# An antibody Fv against a TetR family regulator

Our target is a TetR family transcriptional regulator C-terminal domain-containing protein from Burkholderia cenocepacia, possibly just one domain of it.

Target sequence: MKGRMVALIKRGVAQGRIDGSLKPDLVATWLLALAEGAVGRVVFEPGFKPRAHRAMLRTIIRRMLKPQ

Starting antibody Fv: VH: QVQLKESGPGLVAPSQSLSITCTVSGLDIFIYSMNWVRQPPGKGLEWLGMIFSFGETLYNSTLKSRLSISKDNSKSQIFLKMNSLQTIDDARYYCVRLNLIQFFFFYWGQGTLVTVSA VL: QAVVTQESALTTSPGETVTLTCRSSTGDVKNIPYVNWVQEKPDHLFTGLIGATNIREPGVPARFSGSLIGDKAALTITGAQTEDEAIYFCALLGKRQIVFGGGTKLTVL

Predicted structure:
């Protein structure tokens, strides 16, 4: 799972779609941790409203990966 | 290969505290939820609590006042502390990884036996 | 506090299809996001079978399947084998907790 994500991040860097200054292993780790947290809220937190949080999370991830 | 190894005291005197360590190899506990589950002799399973990737915890509500779960990501260890043990707390205690990203799959440790005895 | 009920024991024979069920005392299982199934074999060997209600864990034989039937979760073994003799627990994930059923002892004769 992590290895596949690292490979995708490296491909995005090579294509100029992801910030080349980021360390792919660390990006993958943080993306997986964010995903785990989001799913944990959906499963275990009554009343969690995923639509608004999904949009914000997508924005956070997009900004993190954007080339400078 | 993934390994979850629980290490605990074996015997605990009544009214004392229990500390168990789960040492993990072959996976990164930063990205998974880790759980504690116990099985009293001849009985079923009881979930004690969990710790999420970012350190938030959930506890079994009937035991919450006696439980503390923490972790050290750099040492790849998860900790269970339980206070005020009595003989009803006799059980095999398990560390269990929950994979929230991949279909909620469980991965179980071997468990460690704890006996509360005077 | 939710109580999760399973059959205490079931007996089947090699080649037969058997279904184990899992029901919550506080509502329909479909109101709880996800159900897992776990197998216990001697000595205290626990193995995950099913995650997310109906997804087999890697390496689990195809004869095991998870589903929802009415207000219950179900584990079906299609063509039971003697090595399937074990205790089976369901686990309900949601509402700030995980709750295990009491376990079903499956005997294969």

The site is a helical stretch of the target from T29 to F44, plus loop residues M1 and P46. It is largely hydrophobic, with charges at E36 and R41. Binder residues carry VH or VL, numbered sequentially along each chain.

Every structure and outcome here is predicted rather than measured. Each candidate is built on the running best and compared with it.

## The VL loops and CDR-H3

We begin with VL P33→N + VL G94→L, which is computed to be unfavorable. The original residues, in CDR-L1 and CDR-L3, only graze the target around V43, and their replacements make no steady contact. Further off, hydrogen bonds to target E36 shift from the backbones of VH S33 and VH S53 to CDR-H3. Proline and glycine may help shape these loops, but we cannot separate their effects.

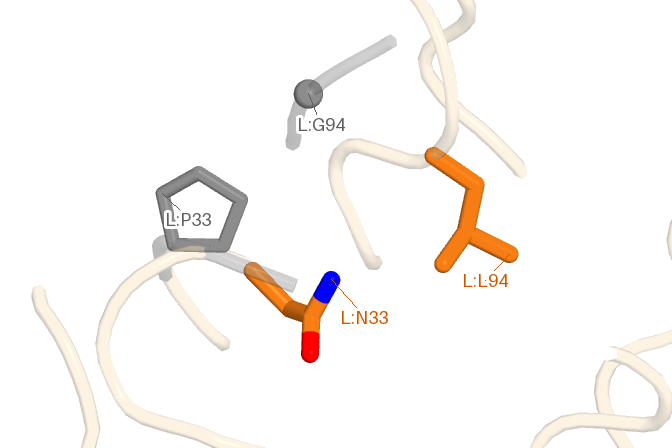
VL G94→L and VL P33→N, with the old binder laid onto the new pose, old side chains gray and new ones orange; target residues, elsewhere blue, are too distant to draw. Dashes in these pictures mark polar contacts in a single prediction; the text counts only contacts that most of the models share.

Next door, VL Y34→F is computed to be neutral. Both rings rest against target V43, so the hydroxyl appears dispensable. We keep tyrosine.

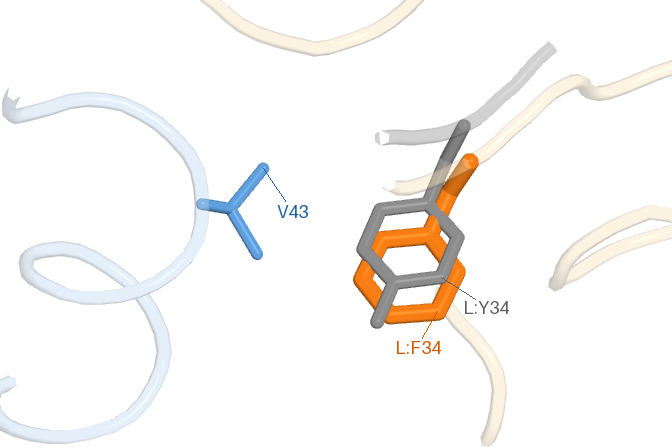
VL Y34→F beside target V43.

In CDR-H3, VH L100→I is computed to be unfavorable. Leucine lies against target E36 and V39, while isoleucine leaves both and meets F44. The two are the same size, so branching next to the backbone probably suits this spot less well.

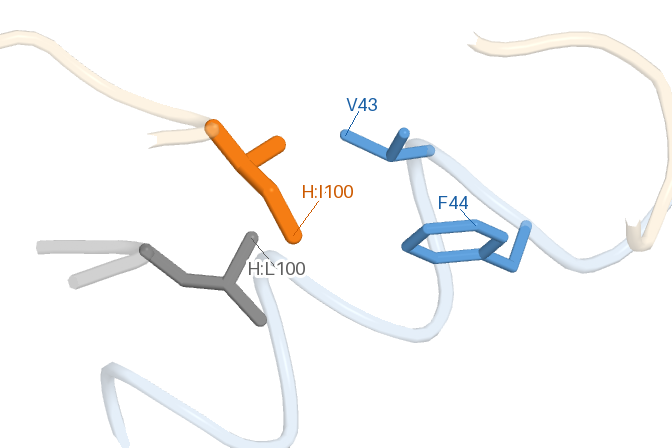
VH L100→I near target V43 and F44, with the old binder laid onto the new pose.

The prediction for VH Y32→R + VH L100→V is unfavorable too. Valine keeps leucine's partners, but arginine, in CDR-H1, gives up tyrosine's contact with target M1 and only brushes E36, forming no salt bridge. VH S53 also loses its hydrogen bonds to that glutamate. Either substitution could be responsible.

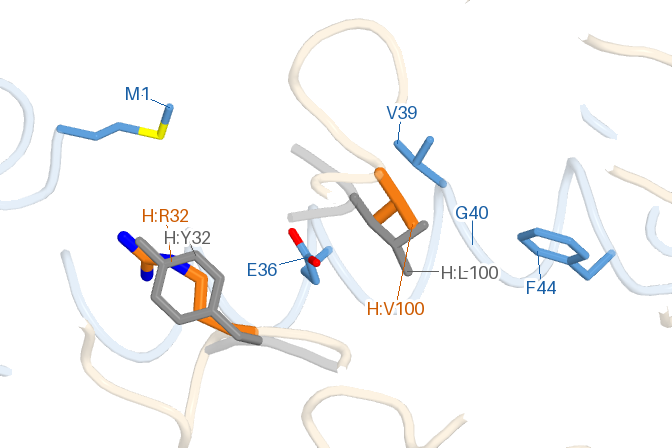
VH L100→V and VH Y32→R with target M1, E36, V39, G40 and F44.

Back in CDR-L1, VL Y34→L makes no appreciable computed difference. Leucine covers target V43 as both rings do, suggesting that a sizeable hydrophobic side chain is enough.

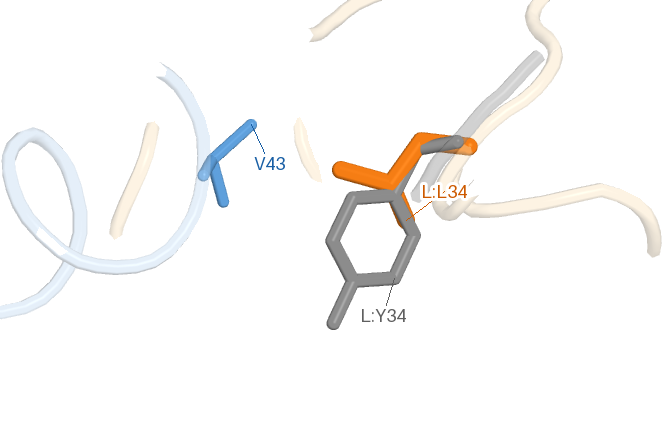
VL Y34→L beside target V43.

The candidate VH Y32→A + VH L98→D + VH F104→L is computed to be strongly unfavorable. The original side chains touch target M1, F44, and V39 with V43, respectively. The variant cannot be placed reliably, so we have no new contacts to read. Shrinking hydrophobic side chains while putting a charge where leucine met a ring is plausibly costly, though no single cause is isolated.

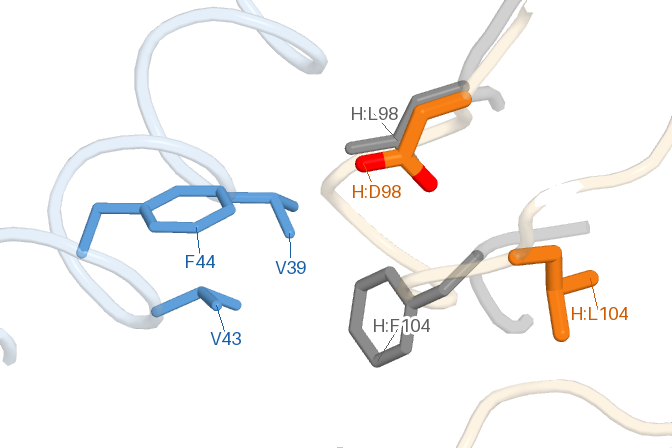
VH F104→L and VH L98→D, laid onto the earlier design's pose, with target V39, V43 and F44.

## CDR-H2 and its neighbors

For VH S53→D, the computed outcome is neutral. Serine hydrogen-bonds to target E36 and to the backbone of A33, whereas aspartate merely lies against E36. Meanwhile, the backbones of VH L100 and VH I101 gain hydrogen bonds to that glutamate, and VH F52 reaches target G40, which may compensate. Serine stays.

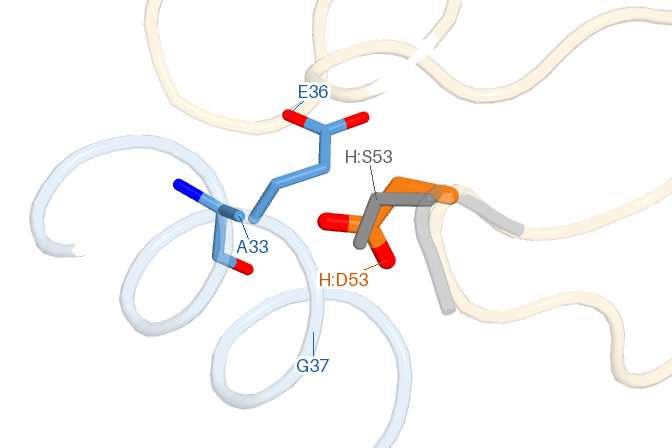
VH S53→D with target A33, E36 and G37.

Now take VH F52→K + VH F54→I + VL I98→L, computed to be unfavorable. VH F52 and VL I98 both press on target F44; lysine only skims it, and leucine makes no steady contact. Isoleucine at VH 54 loses the ring's hold on target W30, A33 and L34. Hydrophobic packing thins at both ends of the helix, which likely matters.

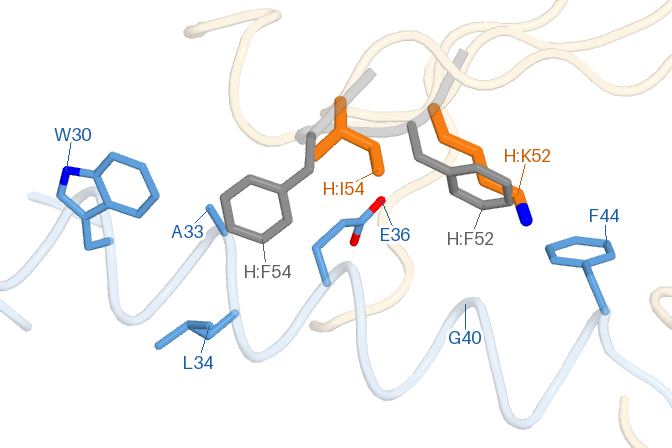
VH F52→K and VH F54→I with target W30, A33, L34, E36, G40 and F44.

On its own, VH F54→T is computed to be unfavorable. Threonine, like isoleucine, fails to keep contact with target W30, A33 and L34. This time the substitution is isolated, and we can infer that the patch needs more reach than these short, branched side chains offer.

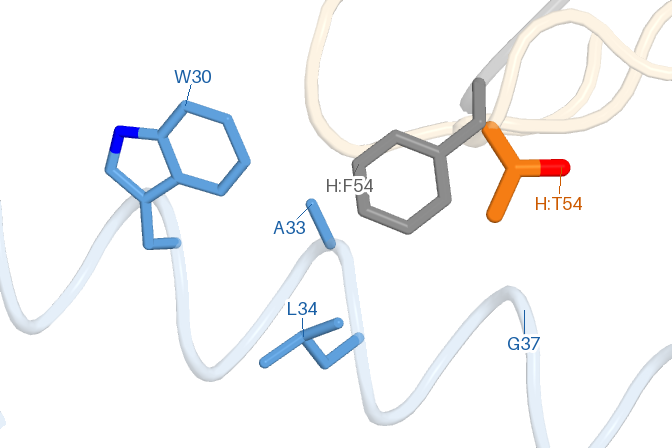
VH F54→T with target W30, A33, L34 and G37.

With VH S33→G + VL I98→T, the prediction is strongly unfavorable, and no dependable pose emerges. Glycine removes a CDR-H1 hydroxyl that hydrogen-bonds to target E36, while threonine puts a smaller, polar group where isoleucine met F44. Either or both may be to blame.

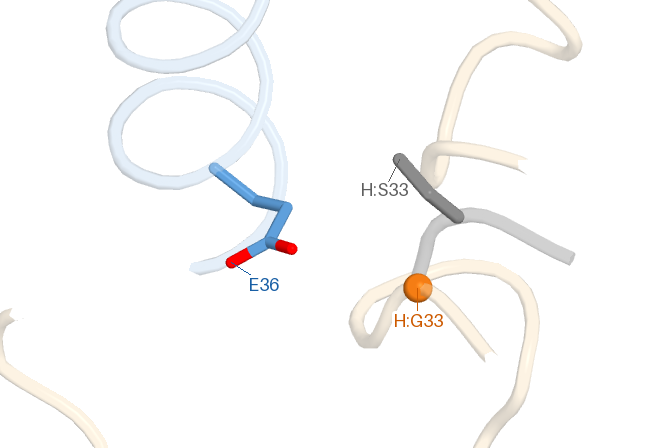
VH S33→G beside target E36.

The pair VH S53→N + VH F103→L is computed to be favorable. Asparagine gives up serine's hydrogen bonds to target E36 but keeps the one to the A33 backbone; unlike aspartate, its side chain is a donor. The VH L100 backbone now bonds to E36, and VH F52 meets target G40, although VH E56 comes near the like-charged target E45. Neither residue at VH 103 makes steady contact, but that does not rule out a contribution. Both substitutions enter the running best.

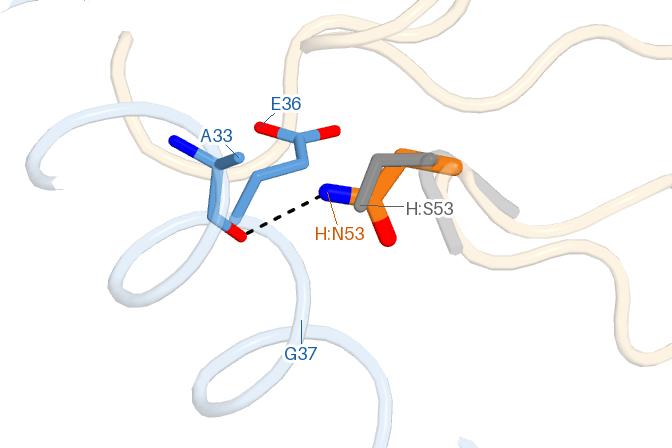
VH S53→N with target A33, E36 and G37.

## In and around CDR-H3

From this design, VH D28→G + VH L100→F is computed to be unfavorable. Phenylalanine keeps leucine's contacts and adds target G40, V43 and F44, while glycine loses aspartate's faint touch on target K2 and T29. The contacts do not explain the result, and wider coverage evidently guarantees nothing.

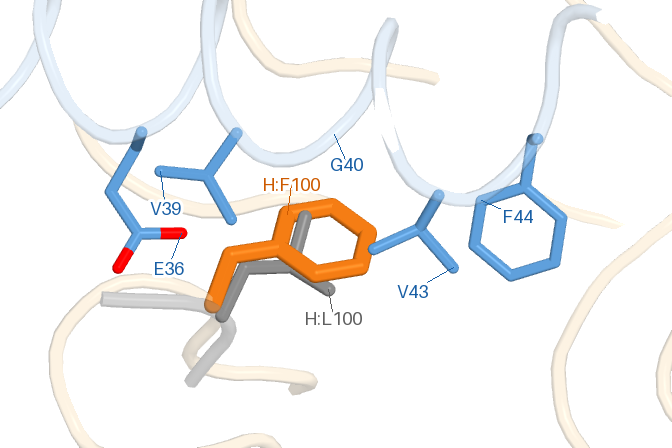
VH L100→F with target E36, V39, G40, V43 and F44.

For VH I101→L + VH F105→L + VH F106→D, the computed effect is favorable. Leucine at VH 101 lets go of target L32 but keeps A35 and E36, including the backbone hydrogen bond to the latter. VH 105 and VH 106 make no steady target contact before or after. Elsewhere, VH Y32 replaces VH L100 in packing against target E36, and VH E56 no longer sits close to target E45. Less charge repulsion may help, but we cannot credit any one substitution. All three are carried forward.

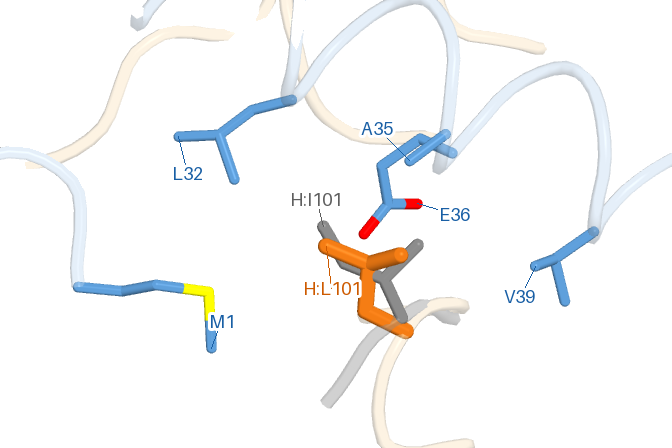
VH I101→L with target M1, L32, A35, E36 and V39.

In this new setting, VL Y34→L is again computed to be neutral. Contact with target V43 persists, and tyrosine remains in the running best.

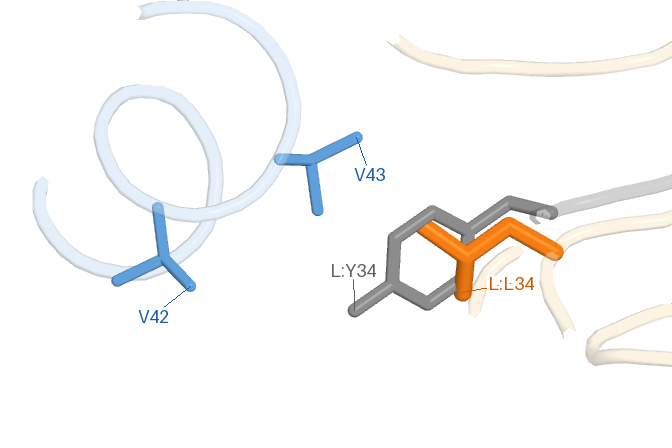
VL Y34→L with target V42 and V43.

The substitution VH N99→M is computed to be favorable, and we keep it. Asparagine hardly reaches target E36, whereas methionine settles against target M1. VH L100 also regains its packing on E36, and VH L103 now meets target V43. A longer, nonpolar side chain seems to suit M1 and may seat the whole loop better.

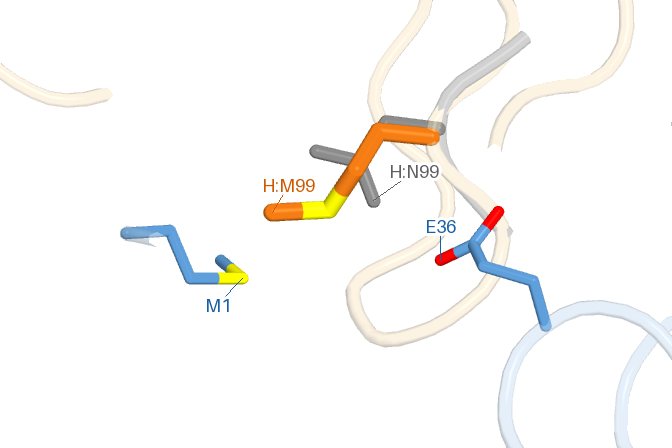
VH N99→M with target M1 and E36.

## The interface as a whole

The overall best carries VH S53→N + VH N99→M + VH I101→L + VH F103→L + VH F105→L + VH F106→D. Against the start it is computed to be strongly favorable, and its interface is modelled with confidence.

Final sequence: VH: QVQLKESGPGLVAPSQSLSITCTVSGLDIFIYSMNWVRQPPGKGLEWLGMIFNFGETLYNSTLKSRLSISKDNSKSQIFLKMNSLQTIDDARYYCVRLMLLQLFLDYWGQGTLVTVSA VL: QAVVTQESALTTSPGETVTLTCRSSTGDVKNIPYVNWVQEKPDHLFTGLIGATNIREPGVPARFSGSLIGDKAALTITGAQTEDEAIYFCALLGKRQIVFGGGTKLTVL

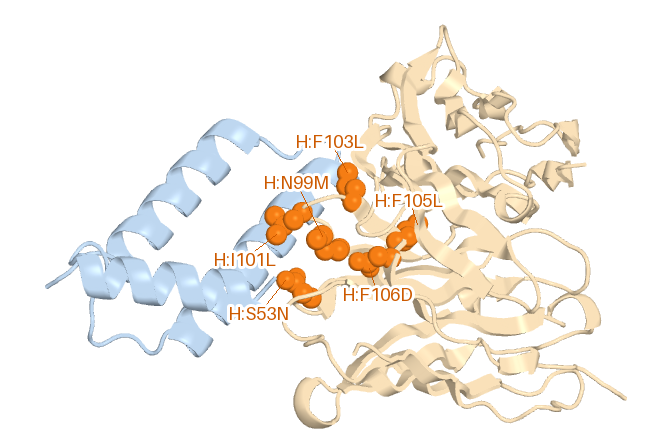
The final complex, with the target pale blue, the binder pale orange and side chains that differ from the start as orange spheres.

So what does this target want? The predictions favor hydrophobic cover along the helix. VH F30, VH I31 and VH F54 supply it from target T29 to A33. VH M50, VH F52, VH L58, VH L98, VL L93 and VL I98 surround target F44. Target V43 meets VH L103 and VL 34, where tyrosine, phenylalanine and leucine serve about equally. For target M1, methionine is favored over asparagine at VH 99.

The modelled polar contacts are more specific. Target E36 accepts backbone hydrogen bonds from VH L100 and VH L101, and the A33 backbone accepts one from VH N53. VH E56 forms a salt bridge with target R41, and VL R96 pairs backbone to backbone with target F44.

The predictions argue against short, branched side chains at VH 54 and against isoleucine for leucine at VH 100. More tentatively, since these were tested only in combination, they favor keeping VH Y32, VH S33, VL P33 and VL G94, and avoiding charged or polar replacements in the cluster around target F44.